# Reshaping a minibinder against a fungal thioredoxin domain

The surface covered by this binder was a mostly hydrophobic patch: a loop tryptophan, a valine-rich stretch with accessible backbone, and a helix bearing a glutamate. It belonged to a thioredoxin domain-containing protein from Boletales. Every structure and outcome here was computed, and none was measured.

Target sequence: MPFNPIDDAQDFTRIINSGKTVLIDFHAEWSGLCRSTSQQFSELSDTFVRIGVDFYRVNVDELEDVVMEADVRVVPTYMVFKDGKKVGHATGVDGLSLHKLMGSYMTGCEVVA

Starting minibinder, 79 residues: GKKLVTISYDGAEVSFNVDTDKDIAYLFPLPNEKSGLRIFGAVEVDPDTGELTLRVLKQSSKNGTKVTADDLDMLVEDQ

Computed backbone of the complex, before any changes:
């Protein structure tokens, strides 16, 4: 399962500027909802790695400077970055919101069948 | 329902909207430039009861002051 934690702020900067579309899950270990969505996030990452979307996670307890700089106000929050810019986000408690976020950024992507 | 939550300590305060029907948590900074105390905290919602739980996630101070969630004041107002 390609599950890639972000361990420090320099890695965050490098990753969002990688030239790839990157989805980042901002989560907290003390949040029950964040724990229940982690498996969905992991399963979704397997699907989208094949089309060039990299998946990462940030623990808000460990990288508060990144959380504040990204203007993350709630957990769980999923943000999509491309070329160093936030291009979308979703906050919420259901998998439908995450699927909608991914769909909106995958509409123009060519998927090799 | 929608609530306005105000967190305060030692003359510093921050306010934000909270939806108590959703199982999400709200992150907030509470800087105090006069004292140099900086708090990073969270308000966690229990959507079954509507109860709010206040957490201190990280803090720093110039004089070693340590704050717990019990030290913070939380005011909740209906919207």
């Amino acid at each position: 399962m390609p599950f890639n934690p972000i361990d420090d702020a320099q890695d965050f900067t490098r990753i969002i500027n990688s030239g790839k579309t990157v989805l980042i899950d901002f989560h907290a270990e003390w949040s029950g909802l964040c724990r229940s969505t982690s498996q969905q996030f992991s399963e979704l990452s397997d699907t989208f790695v094949r089309i060039g979307v990299d998946f990462y996670r940030v623990n808000v307890d460990e990288l508060e400077d990144v959380v504040m700089e990204a203007d993350v106000r709630v957990v769980p929050t999923y943000m999509v970055f491309k070329d160093g810019k936030k291009v979308g986000h979703a906050t919420g408690v259901d998998g439908l919101s995450l699927h909608k976020l991914m769909g909106s950024y995958m509409t123009g992507c060519e998927v090799v069948a | 329902g929608k609530k306005l939550v105000t967190i305060s300590y030692d003359g510093a305060e921050v306010s934000f909207n909270v939806d108590t029907d959703k199982d999400i948590a709200y992150l907030f900074p509470l800087p105090n430039e006069k004292s140099g105390l900086r708090i990073f905290g969270a308000v966690e919602v229990d959507p079954d009861t509507g109860e709010l739980t206040l957490r201190v996630l990280k803090q720093s101070s110039k004089n070693g002051t340590k704050v717990t969630a019990d030290d913070l004041d939380m005011l909740v107002e209906d919207q």

In the starting model, binder A25 and L27 made backbone hydrogen bonds with target V75 and R73, respectively. Binder A25, A42, E44, R55 and L57 surrounded target W30, while binder P29, F40 and K58 met the helix. Each mutant was built on the running best and compared with it.

## Mutant 1: D23T, P29I and A42T

The binder's loop residue D23 touched target L33, while strand residues P29 and A42 lay against target M68 and W30. With all three replaced, predicted affinity fell sharply. No reliable binding arrangement emerged, leaving the responsible substitution unclear.

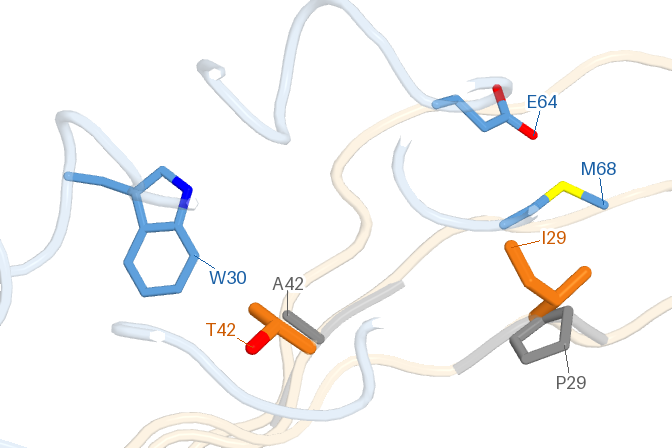
P29I and A42T near target W30, E64 and M68, with old side chains gray, new ones orange and target residues blue. Only one of the repeated predictions is pictured each time, with dashes for its possible hydrogen bonds; the text goes by what most predictions agree on, which may be fewer bonds.

## Mutant 2: L57D

L57, on the binder's fifth strand, rested against target W30. Aspartate there was predicted to be very harmful, and the binder could not be placed with confidence. A short, charged side chain probably made a poor substitute for leucine against the indole ring.

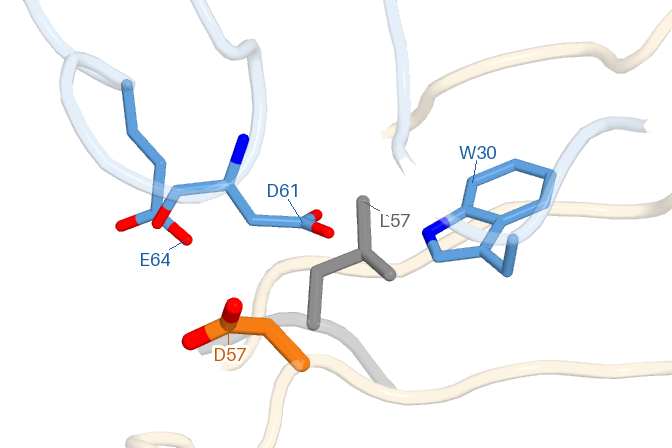
L57D beside target W30, D61 and E64.

## Mutant 3: A25M

Binder A25 sat in a loop, touching target W30 and bonding to the backbone of target V75. The methionine mutant came out behind in the prediction. It kept both interactions and added packing against V75, while binder I24 reached target V74. These gains did not explain the loss, though crowding might.

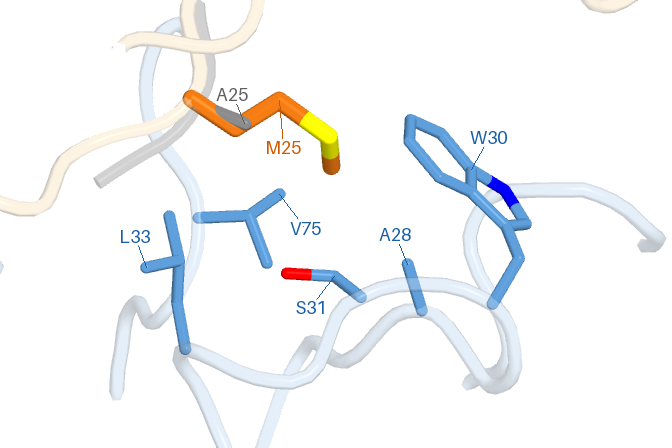
A25M among target A28, W30, S31, L33 and V75.

## Mutant 4: R55E and L57H

Both fifth-strand residues originally leaned on target W30. After the substitutions, the modelled interface deteriorated badly. Binder E55 had no lasting contact, although H57 stayed on the tryptophan, L27 joined it, and K58 bonded to the backbone of target D61. Both replacements may have offered the ring a less suitable nonpolar surface.

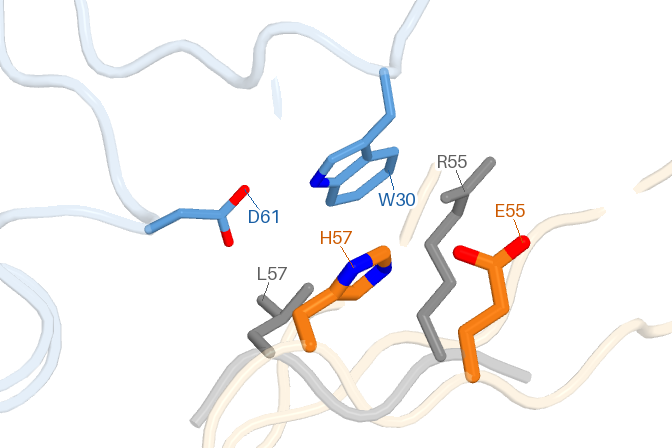
R55E and L57H with target W30 and D61.

## Mutant 5: L27K and A42V

L27, on the binder's third strand, nestled among target V60, R73 and V75, and A42 faced target W30 from the fourth. This pair was predicted to diminish binding greatly, and no dependable complex formed. Burying lysine's charge between valines was a plausible cause, but added bulk at position 42 could have contributed.

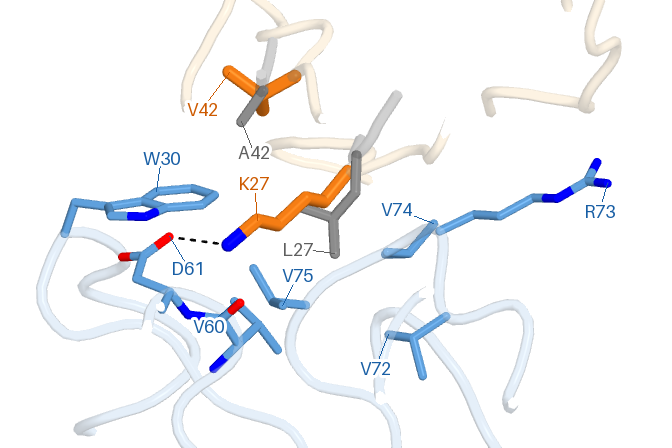
L27K and A42V amid target W30, V60, R73 and V75.

## Mutant 6: L27R, E44A and L57A

Binder L27 lay between target V60 and V75, while E44 and L57 flanked target W30. The mutant finished far behind in the prediction, with its placement uncertain. Arginine may have clashed with the valines' chemistry while the alanines left the tryptophan less covered.

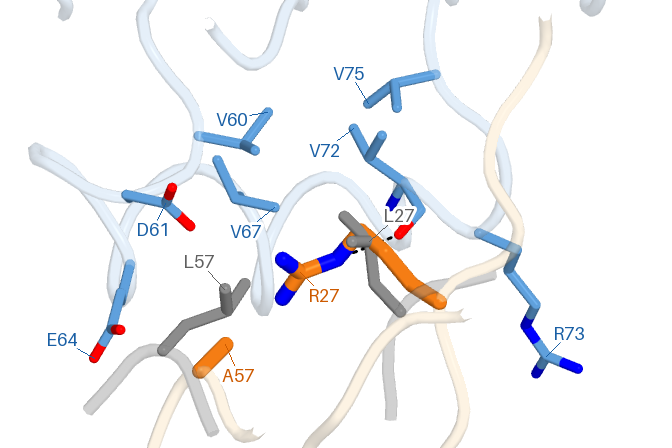
L27R and L57A near target V60, D61, R73 and V75.

## Mutant 7: A25P

Proline replaced the binder alanine that touched target W30 and paired with target V75. Predicted affinity plunged, and the model settled on no trustworthy arrangement. Proline lacks an amide hydrogen and restricts backbone shape, so it probably disrupted that pairing.

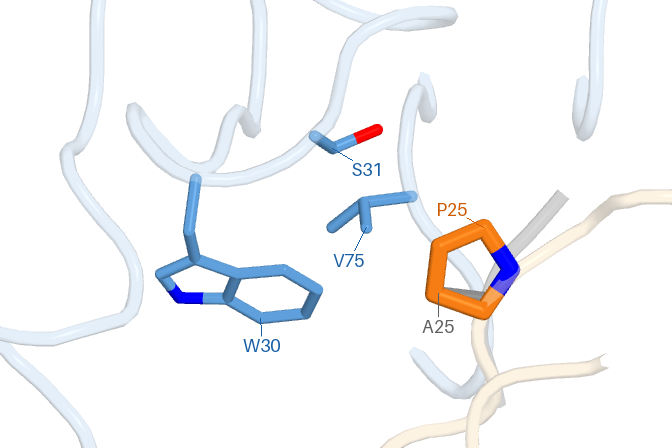
A25P next to target W30, S31 and V75.

## Mutant 8: I24V

Binder loop residue I24 only grazed target L33, V75 and P76. Shortening it to valine improved the modelled interface, making this the running best. V24 settled against target V74, suggesting that the smaller branched side chain let the loop sit more comfortably.

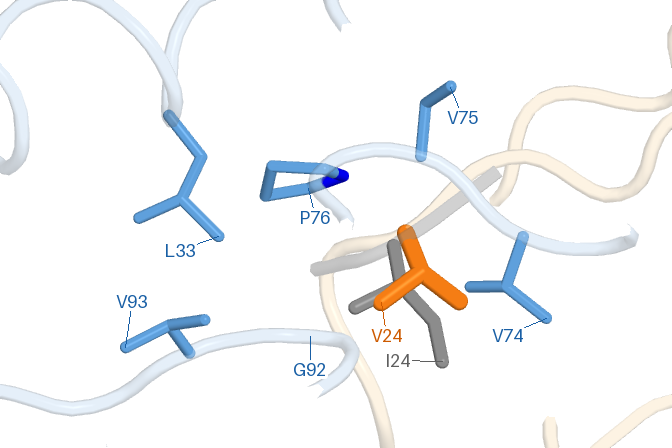
I24V with target L33, V74, V75 and P76.

## Mutant 9: P29R, S35T and L57M

Binder P29 touched target M68, loop residue S35 had no steady partner, and L57 met target W30. Together the substitutions were predicted to boost binding, and all three were carried forward.

R29 kept the M68 contact and formed a salt bridge with target E64, while M57 spread across target W30, V60 and D61. T35 remained unengaged, and binder F40 lost target V67. Charge pairing and methionine's flexible reach were both plausible contributors, but neither was tested alone.

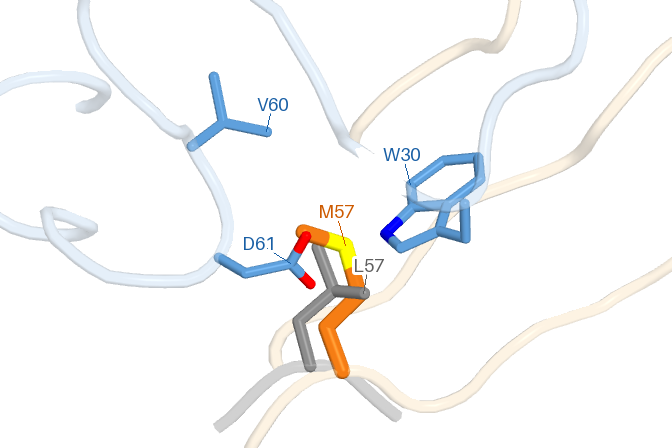
L57M against target W30, V60 and D61.

## Mutant 10: A25K and R55Y

Binder A25 and R55 both bordered target W30, with A25 also bonded to target V75. Changing them was predicted to be severely harmful. With no reliable complex to inspect, the reason was uncertain, though an oversized lysine would fit the earlier methionine result.

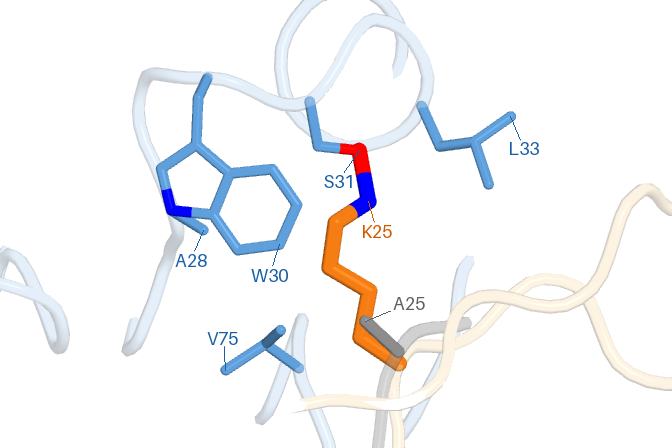
A25K among target A28, W30, S31, L33 and V75.

## Mutant 11: V24W, A25F and A42G

In the running best, V24 only brushed target L33, V75, P76 and G92, and both alanines touched target W30. The modelled interface deteriorated steeply.

W24 reached target V74 and T91, and F25 kept its backbone bond while contacting target W30 and V75. G42 lost contact, however, and binder M57 left target W30 and V60. Binder L27 traded target V75 for V72, and F40 regained target V67. The aromatic rings may have pushed the binder out of its earlier fit.

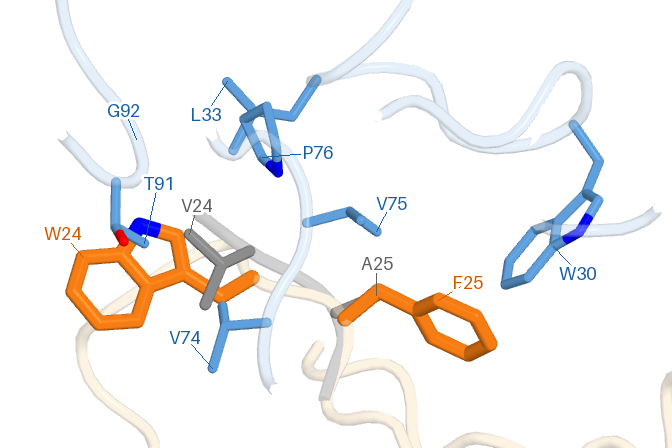
V24W and A25F near target W30, V74, V75 and T91.

## Mutant 12: L27Q and R55V

Binder L27 occupied the space by target V60, R73 and V75, and R55 lay along target W30. Predicted affinity dropped heavily, with no convincing docked arrangement. Even a neutral polar group may have been unwelcome among the valines, though the shorter residue at 55 could share the blame.

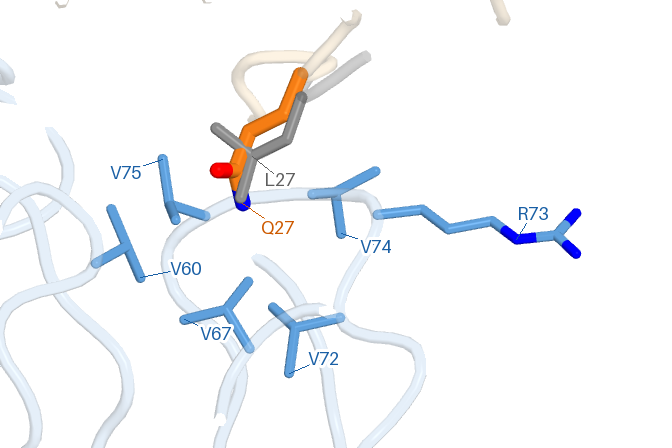
L27Q surrounded by target V60, V67, V72, R73, V74 and V75.

## Mutant 13: A25M on a changed background

Binder A25 still touched target W30 and paired with target V75. Methionine was again predicted to diminish binding. It kept the backbone bond and contacted target W30, S31, L33 and V75, but binder E44 came away from W30. The extra bulk probably disturbed neighbouring packing.

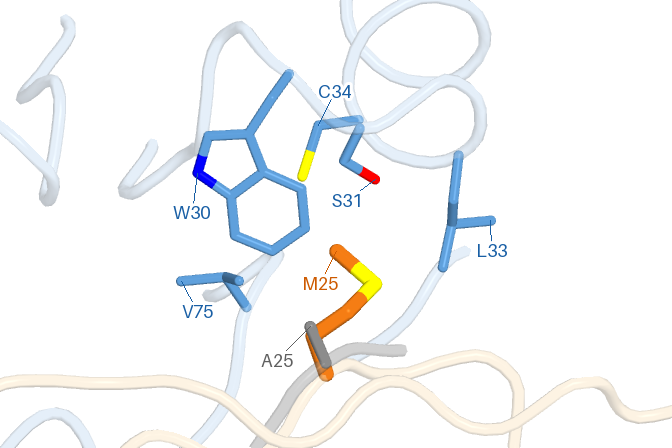
A25M beside target W30, S31, L33, C34 and V75.

## Mutant 14: D23Y and F40L

Binder D23 rested on target L33, and fourth-strand F40 on target E64. This mutant came out behind in the prediction. Y23 merely skimmed target G92 and V93, whereas L40 retained E64. Either the lost loop contact or the smaller surface at position 40 could have mattered.

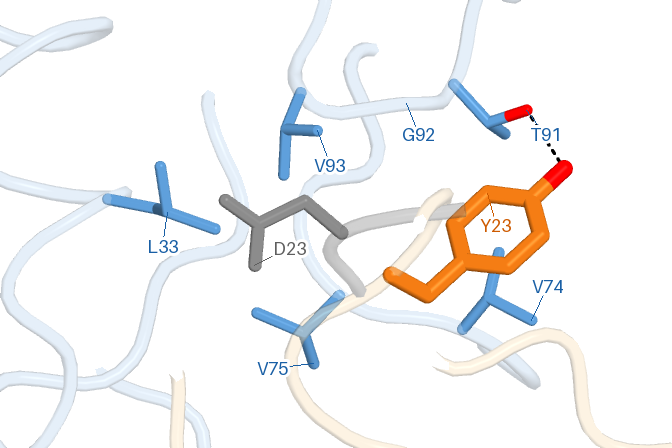
D23Y with target L33, G92 and V93.

## Mutant 15: F40V

Here the binder phenylalanine against target E64 was changed alone. Valine was predicted to be harmful. It scarcely reached E64, suggesting that this position needed a longer side chain to span the gap to the helix.

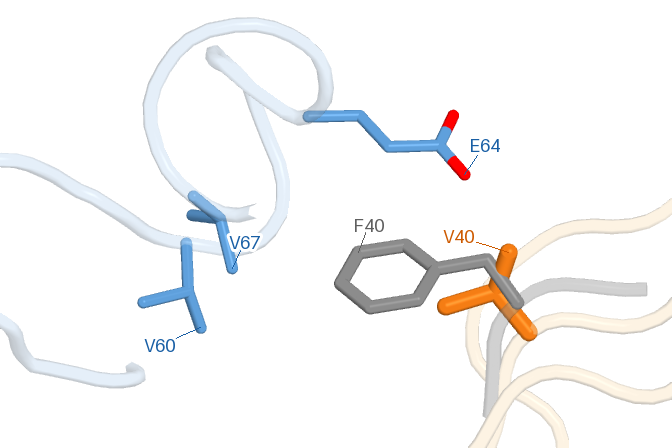
F40V facing target V60, E64 and V67.

## Mutant 16: V24P, F40V and R55K

Binder V24 lightly touched the target loops around V75, F40 met target E64, and R55 met target W30. Predicted affinity fell drastically, and the binder's position became uncertain. F40V had cost less alone, so a proline-constrained loop or the loss of arginine's flat guanidinium group probably added to the damage.

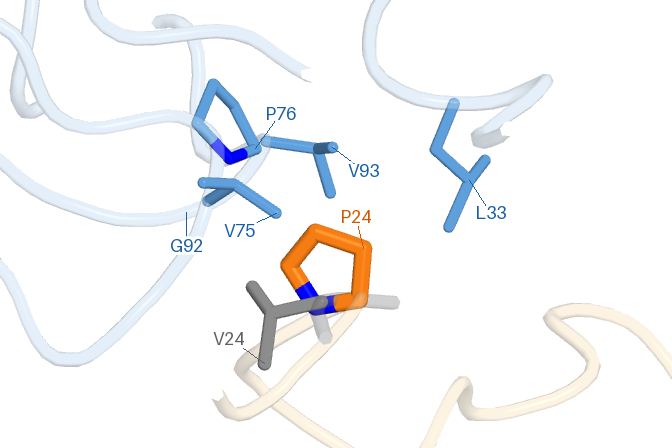
V24P near target L33, V75, P76, G92 and V93.

## Mutant 17: E44Q

E44, on the binder's fourth strand, lay against target W30. Glutamine was predicted to be harmless but offered no clear gain, so it was not kept. Q44 made the same contact, implying that shape mattered more than charge there.

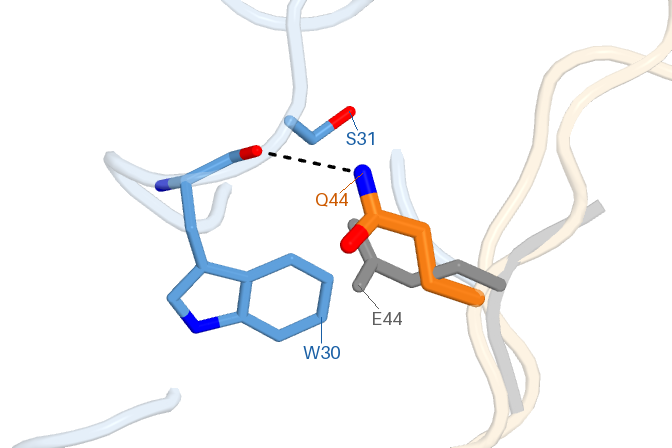
E44Q beside target W30 and S31.

## Mutant 18: P31K and K58S

Binder P31, on the third strand, had no lasting target contact, and fifth-strand K58 now only grazed target D61, E62 and E64. Predicted affinity rose, and both substitutions entered the running best.

S58 hydrogen-bonded to target E64, while K31 stayed unengaged. Binder R38 gained a salt bridge to E64, and F40 recovered target V67. Serine may have made room around the glutamate, though an indirect effect of K31 remained possible.

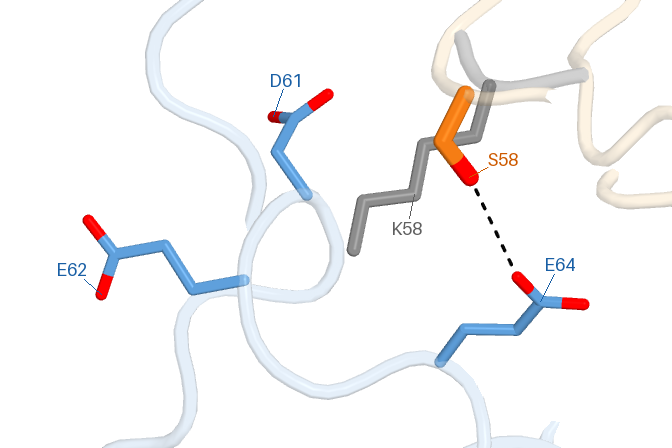
K58S with target D61, E62 and E64.

## Mutant 19: D23L, F40Y and A42F

By now binder D23 touched target V93, F40 lay on target E64 and V67, and A42 faced target W30. The triple substitution came out far behind in the prediction.

L23 and F42 kept their partners. Y40 retained E64 but exchanged V67 for target V60, bonding to its backbone. Binder E44 moved from target W30 to S31 and L33, L27 gained target V72, V24 lost target V75, and R38 lost its salt bridge. The larger side chains may have shifted the interface at the expense of more useful contacts.

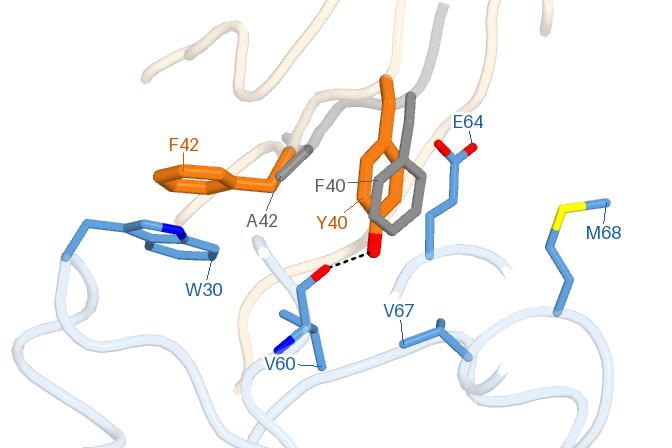
F40Y and A42F near target W30, V60, E64, V67 and M68.

## The design with I24V, P29R, P31K, S35T, L57M and K58S

Mutant 18 was the overall best. It came out far ahead of the starting design in the prediction, with a confidently modelled interface.

Final sequence: GKKLVTISYDGAEVSFNVDTDKDVAYLFRLKNEKTGLRIFGAVEVDPDTGELTLRVMSQSSKNGTKVTADDLDMLVEDQ

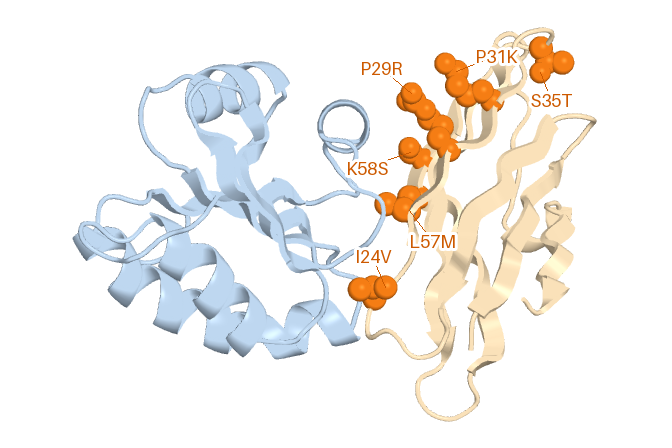
The final complex, with the target pale blue, the binder pale orange and side chains that differ from the start as orange spheres.

## What this target wants from a binder

The predictions favored backbone pairing from binder positions 25 and 27 to target V75 and R73, with a small alanine at 25 and a hydrophobic leucine at 27. Valine suited position 24, resting on target V74 alongside the unchanged Y26.

Around target W30, the preferred design had a small A42, a long R55 and a flexible, nonpolar M57, and either glutamate or glutamine served at 44. At the helix, it combined the reach of F40 with polar partners for target E64: R29, R38 and S58. The support for R29, M57 and S58 came only from combined substitutions.

The models argued directly against methionine or proline at binder position 25, aspartate at 57 and valine at 40. Polar residues at 27 and replacements at 42 or 55 also looked worth avoiding, although those were always tried alongside other changes.